Biochemist: The target is an RNA-binding protein from Eubacteriales: MKQARCPQQQRKIQAGAAVKATQGHDRGRLYLVIERDADQVQLCDGAYRPVTKPKAKNIKHLVHVSDLIEASQLIADLNALSCEREKDIYIRRLLKQVAENEK

The starting nanobody, numbered sequentially along its chain, is: QVQLVESGGGLVQAGGSLRLSCAASGSDISKSAIGWYRQAPGKQRELVAVILGGGELLYADSVEGRSTISSDNAKNTVYLQLSSLKPEDTAVYYCNAVIPNPDNPYDSYDYWGQGTQVTVSS

Co-folded model of the target and the binder:
């Protein structure tokens, strides 16, 4: 059933979180939150949305799935990788943890 | 300050193995990204393997399946085991550490060693 969005769910949607889209043509797709500015986030999955083409979404159109990494550590890890391909591989590895935990 | 000292390079025959070491001093590297890049003559420096501060291990496709990166946090040292070496693995191997600024998550400090030569003969 439809769940009301609460402030605690929206506070959980920070850089380093895995989220799923609840609206749009990408409904159901899993993303990593790369960056958050107020109610807007930049999303990547390392494939459909690589680091060079992040997806912008309002947090009200997302649901929090899990916390994969602290925001500061995500920034450090991405900054340590000089190549966009390596960043996309890294993001895919992080998101794979969500699929493994769901099994 | 922060220093990275590579060791373990040398001349090896194709099919052989080497273990590279990167000893870090001046900072605890347990939350840093630390790993190995290499540069062959006339080529761009490229990632070989890295342990990211969050725990993920990444390898370049060219060494996947024949390299292992590991750390000994008590010794503040990172190792790269290379096996099944090929002449195209010939390069200077550099240790790199990216240490996040604890006061600003968008900032980090980047450090490089002087490099160690690996030469693989056919």
């Amino acid at each position: 059933m439809k769940q009301a969005r609460c402030p605690q769910q929206q506070r959980k949607i920070q850089a380093g979180a895995a989220v799923k889209a609840t609206q749009g043509h990408d409904r159901g797709r899993l993303y990593l939150v790369i960056e958050r500015d107020a109610d807007q986030v930049q999303l990547c999955d390392g494939a459909y949305r690589p680091v060079t083409k992040p997806k912008a979404k309002n947090i009200k159109h997302l649901v929090h799935v899990s916390d994969l990494i602290e925001a500061s550590q995500l920034i450090a890890d991405l900054n340590a990788l000089s190549c966009e391909r390596e960043k996309d591989i890294y993001i895919r590895r992080l998101l794979k943890q969500v699929a493994e935990n769901e099994k | 300050q922060v220093q990275l000292v590579e060791s373990g390079g040398g001349l090896v025959q194709a099919g052989g193995s080497l273990r590279l070491s990167c000893a870090a001093s001046g900072s605890d590297i347990s939350k840093s990204a630390i790993g190995w890049y290499r540069q062959a003559p006339g080529k761009q420096r490229e990632l070989v393997a890295v342990i990211l501060g969050g725990g993920e291990l990444l390898y370049a496709d060219s060494v996947e399946g024949r390299s292992t990166i590991s750390s000994d946090n008590a010794k503040n040292t990172v190792y790269l085991q290379l096996s099944s070496l090929k002449p195209e693995d010939t390069a200077v191997y550099y240790c790199n550490a990216v240490i996040p600024n604890p006061d600003n998550p968008y900032d980090s400090y980047d450090y490089w060693g002087q490099g160690t030569q690996v030469t693989v003969s056919s």

Structural biologist: The structures are computed rather than measured, so every effect on binding is a prediction.

Biochemist: The first round swaps G to R at position 54 in the binder's CDR2, where the glycine backbone hydrogen-bonds to target D77. True or false: this weakens predicted binding.

Structural biologist: False, it is predicted to strengthen it, and this becomes the template. R54 gives up that bond but reaches target I69, probably helped by its long side chain. Contacts also shift elsewhere, with binder E56 losing target Y90 and Q97.

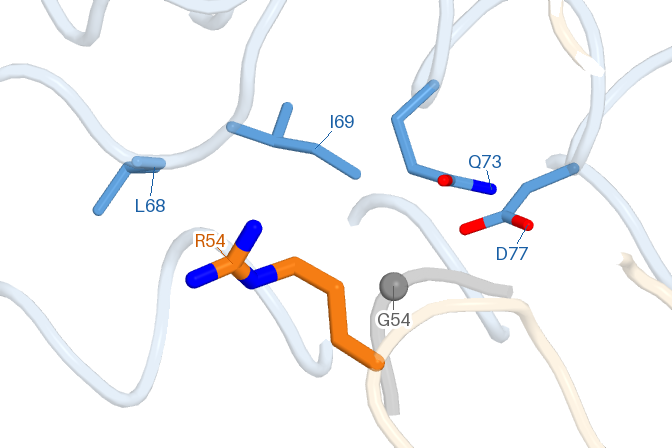
G to R at position 54, with the old side chain gray, the new one orange, and target L68, I69, Q73 and D77 blue. Here and below, any dashes link polar atoms that lie close in one sampled model; only those that persist from model to model count as bonds in the text.

Biochemist: Next come V to T at position 50 and Y to S at position 106. In CDR2, V50 grazes target A80 and L81. In CDR3, Y106 rests on target E35 and I75 and hydrogen-bonds to the R36 backbone. Is affinity lost or gained?

Structural biologist: A large loss is predicted, with no reliable placement on the target. Serine cannot match tyrosine's reach, and threonine adds polarity beside nonpolar residues. Either could be responsible.

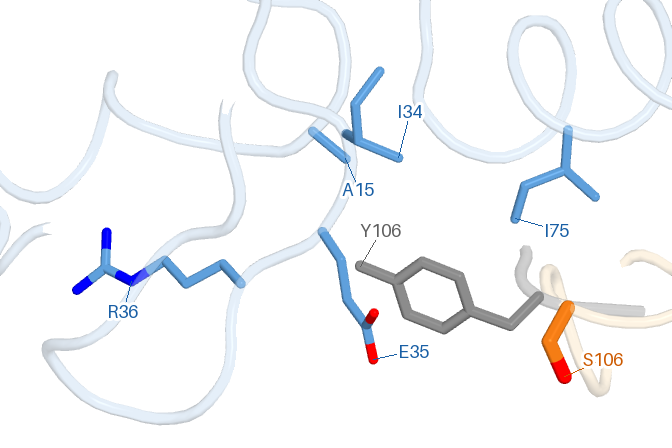
Y to S at position 106, with target E35, R36 and I75.

Biochemist: How would you describe the impact of V to H at position 50 with E to T at position 56? V50 skims target A80 and L81, while E56, also in CDR2, now has no steady partner.

Structural biologist: Strongly negative, most likely, and the modelled binding position becomes uncertain. Histidine may be too bulky or polar there, though the swaps cannot be separated.

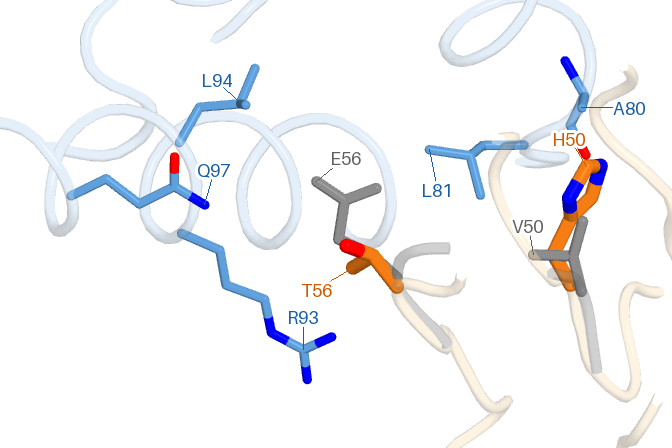
V to H at position 50 and E to T at position 56, laid onto the earlier pose, with target A80, L81, R93, L94 and Q97.

Biochemist: True or false: Y to I at position 106, replacing the tyrosine that meets target E35, R36 and I75, weakens binding.

Structural biologist: True, the prediction is weaker. I106 only brushes I75, and the hydrogen bond is gone, although binder S108 picks up target A76. Hydrophobicity alone seems insufficient without tyrosine's ring and hydroxyl.

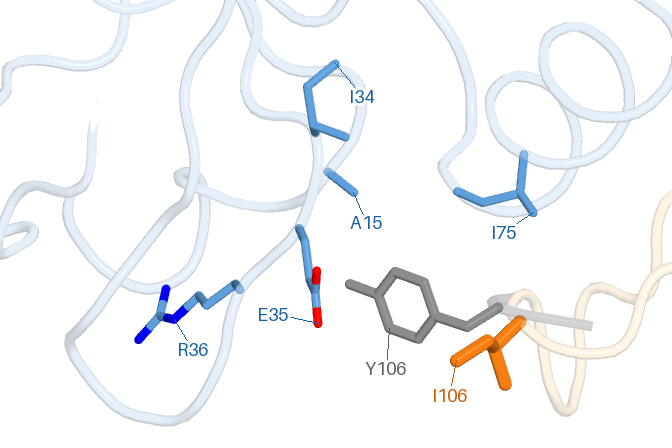
Y to I at position 106, with target E35, R36 and I75.

Biochemist: Now two CDR2 swaps, L to H at position 52 and L to Q at position 58. L52 sits against target D77, L81 and Y90, and L58 against target L81 and E86. Does affinity fall or rise?

Structural biologist: It is expected to fall sharply, and no convincing complex emerges. Both swaps put polar groups beside L81, plausibly spoiling a hydrophobic patch.

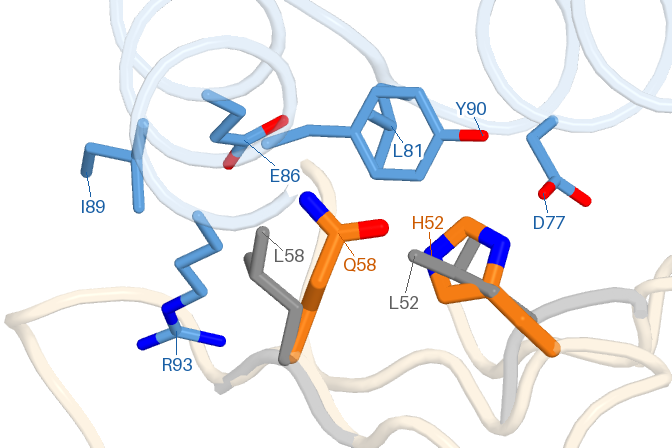
L to H at position 52 and L to Q at position 58, laid onto the earlier pose, with target D77, L81, E86 and Y90.

Biochemist: What is the impact of P to R at position 105? That CDR3 proline touches target A71 and S72.

Structural biologist: Negative, by the prediction. R105 keeps A71 and hydrogen-bonds to target Q14, but loses S72. A long, charged side chain may fit poorly here, though the contacts don't settle the reason.

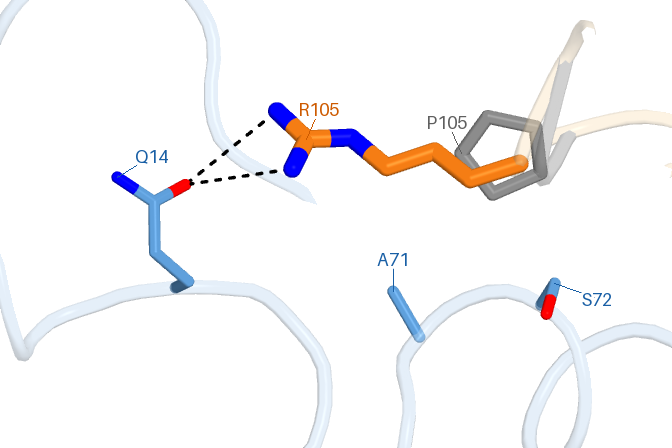
P to R at position 105, with target Q14, A71 and S72.

Biochemist: Take A to V at position 33 with L to M at position 58. In CDR1, A33 just reaches target A76, D77 and A80, while L58 contacts target L81 and E86. True or false: the pair weakens binding.

Structural biologist: False, stronger binding is predicted, and both swaps enter the template. V33 sits firmly against the residues alanine only grazed, and M58 adds target I89, although binder L52 loses L81. Fuller nonpolar packing probably helps, but neither swap can take sole credit.

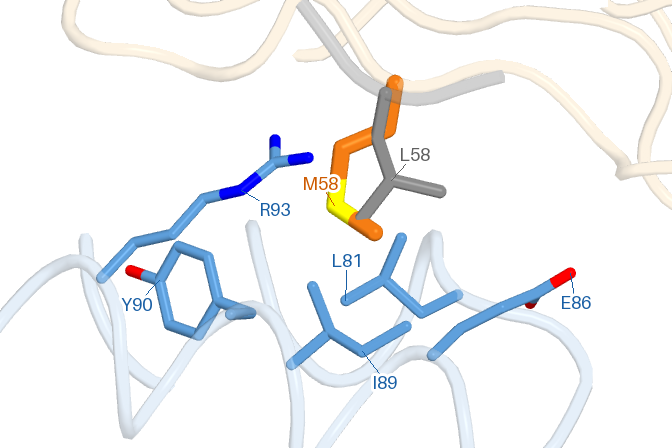
L to M at position 58, with target L81, E86 and I89.

Biochemist: Then V to G at position 33 and L to V at position 52. V33 covers target A76, D77 and A80, and L52 meets target D77 and Y90. A loss or a gain?

Structural biologist: A heavy predicted loss, with no dependable docking position. Both side chains shrink, which probably leaves gaps around D77.

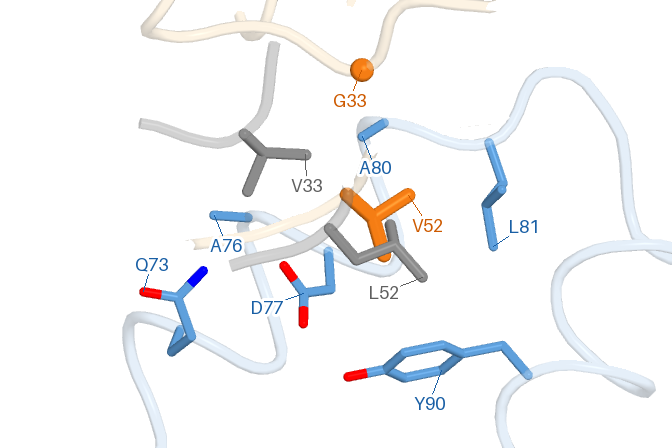
V to G at position 33 and L to V at position 52, with target A76, D77, A80 and Y90.

Biochemist: How do you rate P to Q at position 100 with S to Y at position 108, both in CDR3? P100 lies against target S72, Q73 and A76, and S108 hydrogen-bonds to target N79.

Structural biologist: Very negative, most likely. Q100 hydrogen-bonds to S72 and Q73, and Y108 still bonds to N79, but position 100 loses A76 and binder P105 loses target A71. Those changes hardly explain so large a predicted drop. Losing proline's rigidity or adding bulk might disturb the loop.

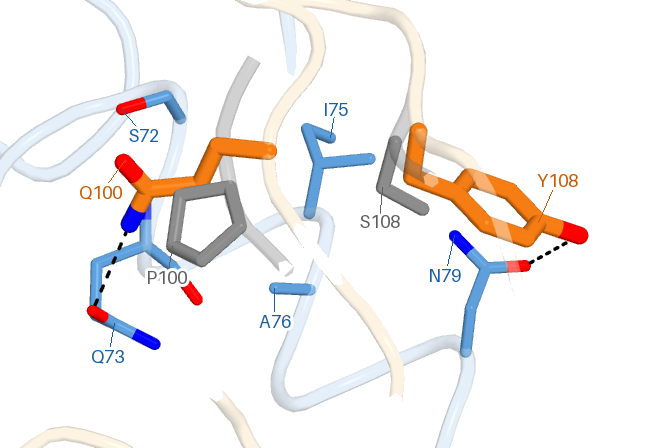
P to Q at position 100 and S to Y at position 108, with target S72, Q73, A76 and N79.

Biochemist: Consider L to K at position 52 and Y to R at position 106. L52 touches target D77 and Y90, while Y106 meets target A15, E35, I75 and the R36 backbone. True or false: binding weakens.

Structural biologist: True, it is predicted to be far weaker, and the nanobody sits differently. R106 forms salt bridges with target E35 and D37 and a backbone hydrogen bond to Q42, while K52 only grazes target T52. The new charge pairs apparently cannot replace the original packing.

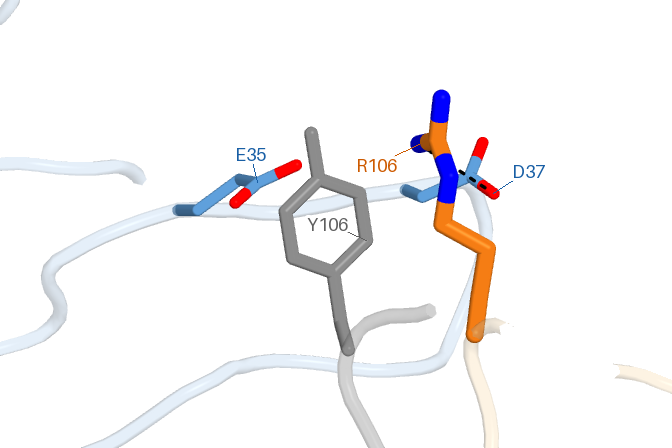
Y to R at position 106, with the old binder laid onto the new pose and target E35 and D37.

Biochemist: Next are E to I at position 56 and D to S at position 107. In this template E56 forms a salt bridge with target R93, and D107 in CDR3 brushes target I75. Is affinity lost or gained?

Structural biologist: Gained, according to the prediction, and both swaps carry forward. I56 nestles against target Y90, R93 and L94, while S107 remains marginal. Binder L52 regains target L81, and R54 adds target L94 and Q97. Nonpolar packing may be worth more than the salt bridge, though removing the charge at 107 could also contribute.

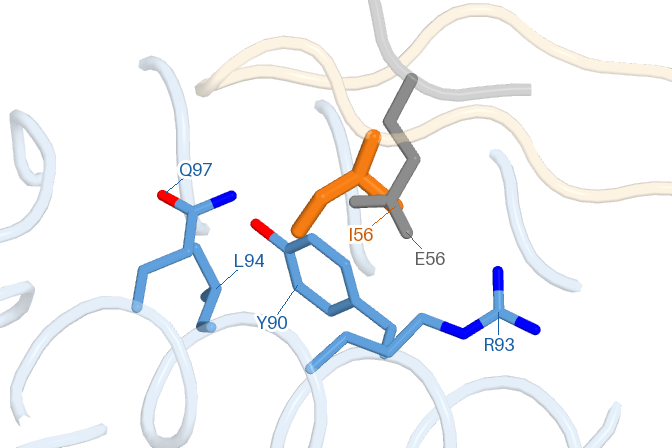
E to I at position 56, with target Y90, R93, L94 and Q97.

Biochemist: What about R to L at position 54 with S to E at position 107? R54 lies along target I69 and L94 and hydrogen-bonds to Q97 and the L68 backbone. S107 skims target I75.

Structural biologist: The expected effect is negative. L54 keeps only I69, E107 stays peripheral, and binder I56 loses target R93. Leucine's shorter reach and lack of side-chain hydrogen bonding are plausible causes, as is the added negative charge.

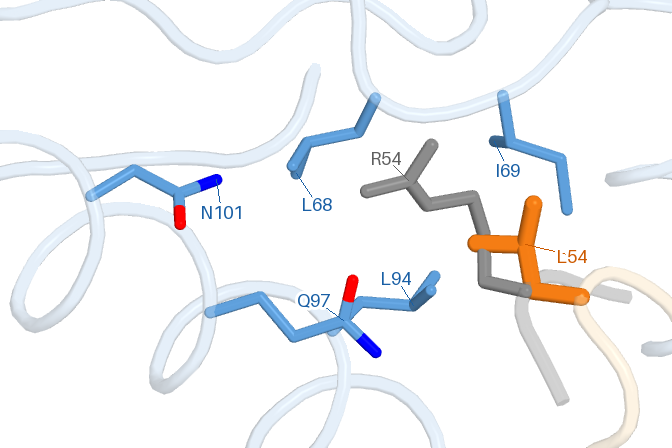
R to L at position 54, with target L68, I69, L94 and Q97.

Biochemist: Now V to A at position 33 and R to Y at position 54. V33 contacts target A76, D77 and A80, and R54 spans target L68, I69, L94 and Q97. True or false: these weaken binding.

Structural biologist: True, as modelled. A33 makes only glancing contacts. Y54 bonds to the L68 backbone and touches L94 and Q97, but loses I69 and the hydrogen bonding to Q97. Either change could matter.

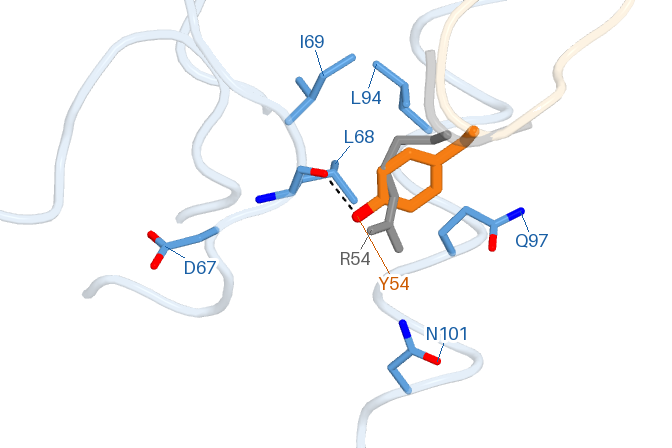
R to Y at position 54, with target L68, I69, L94 and Q97.

Biochemist: Does R to K at position 54, replacing the arginine among target L68, I69, L94 and Q97, lose or gain affinity?

Structural biologist: Neither, as far as the prediction shows, so R54 stays. K54 keeps I69, L94 and a backbone hydrogen bond to Q97. A long, flexible, positive side chain seems to suffice without arginine's extra hydrogen bonds.

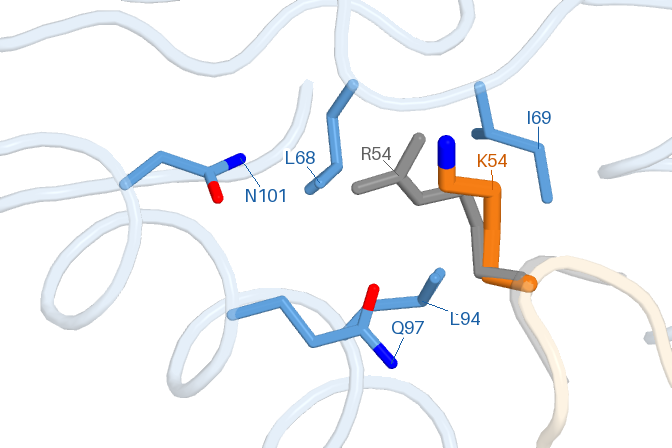
R to K at position 54, with target L68, I69, L94 and Q97.

Biochemist: How would you describe R to Y at position 54 on its own, starting from those same arginine contacts?

Structural biologist: Negative, most likely. Here Y54 retains only target I69, so tyrosine is predicted to cost affinity even with binder V33 in place. Its rigid, neutral ring may suit this site less well than arginine or lysine.

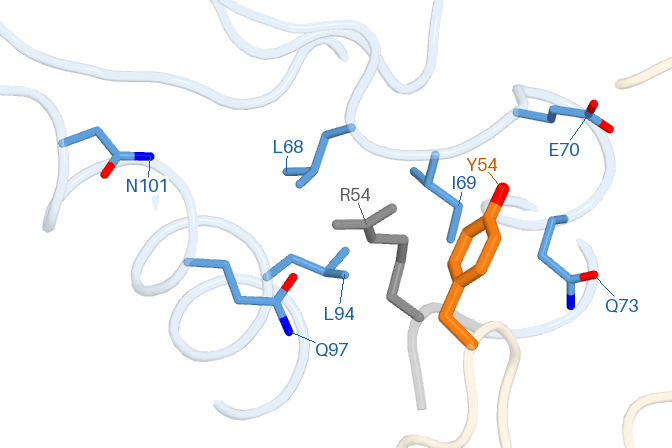
R to Y at position 54, with target L68, I69, L94 and Q97.

Biochemist: True or false: P to T at position 105 weakens binding. The proline now only brushes target A71, S72 and I75.

Structural biologist: False; predicted binding hardly shifts, and the template keeps P105. T105 rests against A71. Since arginine fared worse, compactness may matter more here than proline itself.

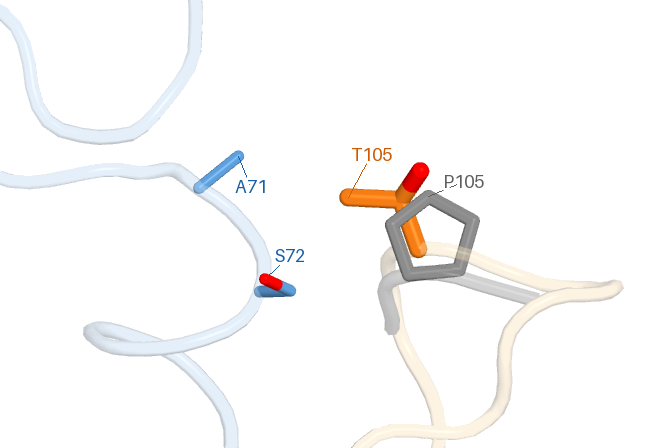
P to T at position 105, with target A71 and S72.

Biochemist: Which design comes out best overall?

Structural biologist: The template carrying V33, R54, I56, M58 and S107. It is predicted to bind far better than the start, with a confidently modelled interface: QVQLVESGGGLVQAGGSLRLSCAASGSDISKSVIGWYRQAPGKQRELVAVILGRGILMYADSVEGRSTISSDNAKNTVYLQLSSLKPEDTAVYYCNAVIPNPDNPYSSYDYWGQGTQVTVSS

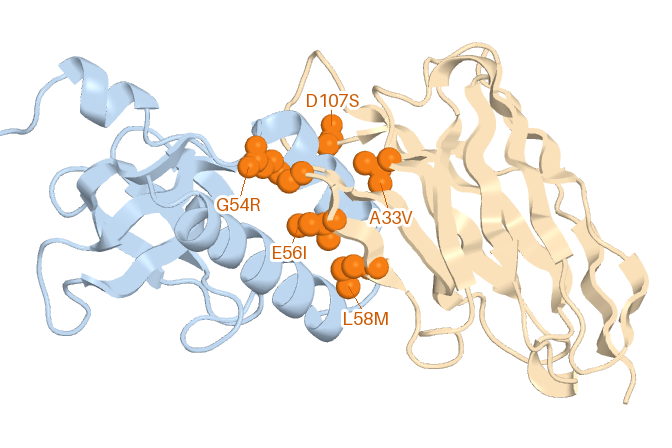
The final complex, with the target pale blue, the binder pale orange and side chains that differ from the start as orange spheres.

Biochemist: What does this target want from a binder?

Structural biologist: The predictions favor well-fitted nonpolar side chains against its helices: binder V33 on target A76, D77 and A80, L52 on L81 and Y90, I56 on Y90, R93 and L94, and M58 on L81, E86 and I89. Binder position 54 does best with arginine or lysine reaching target I69 and L94, and position 106 with tyrosine spanning target E35, R36 and I75. Around these, binder V98 and P100 cover target A76, G53 and S108 hydrogen-bond to target D77 and N79 respectively, and framework D61 pairs with target R85.

The predictions disfavor tyrosine at binder position 54, arginine at 105 and replacing Y106. From paired swaps only, they also caution against shrinking 33 or 52, putting polar residues at 50, 52 or 58, and enlarging 100 and 108. A new hydrogen bond or salt bridge is not expected to help much if it costs the existing fit.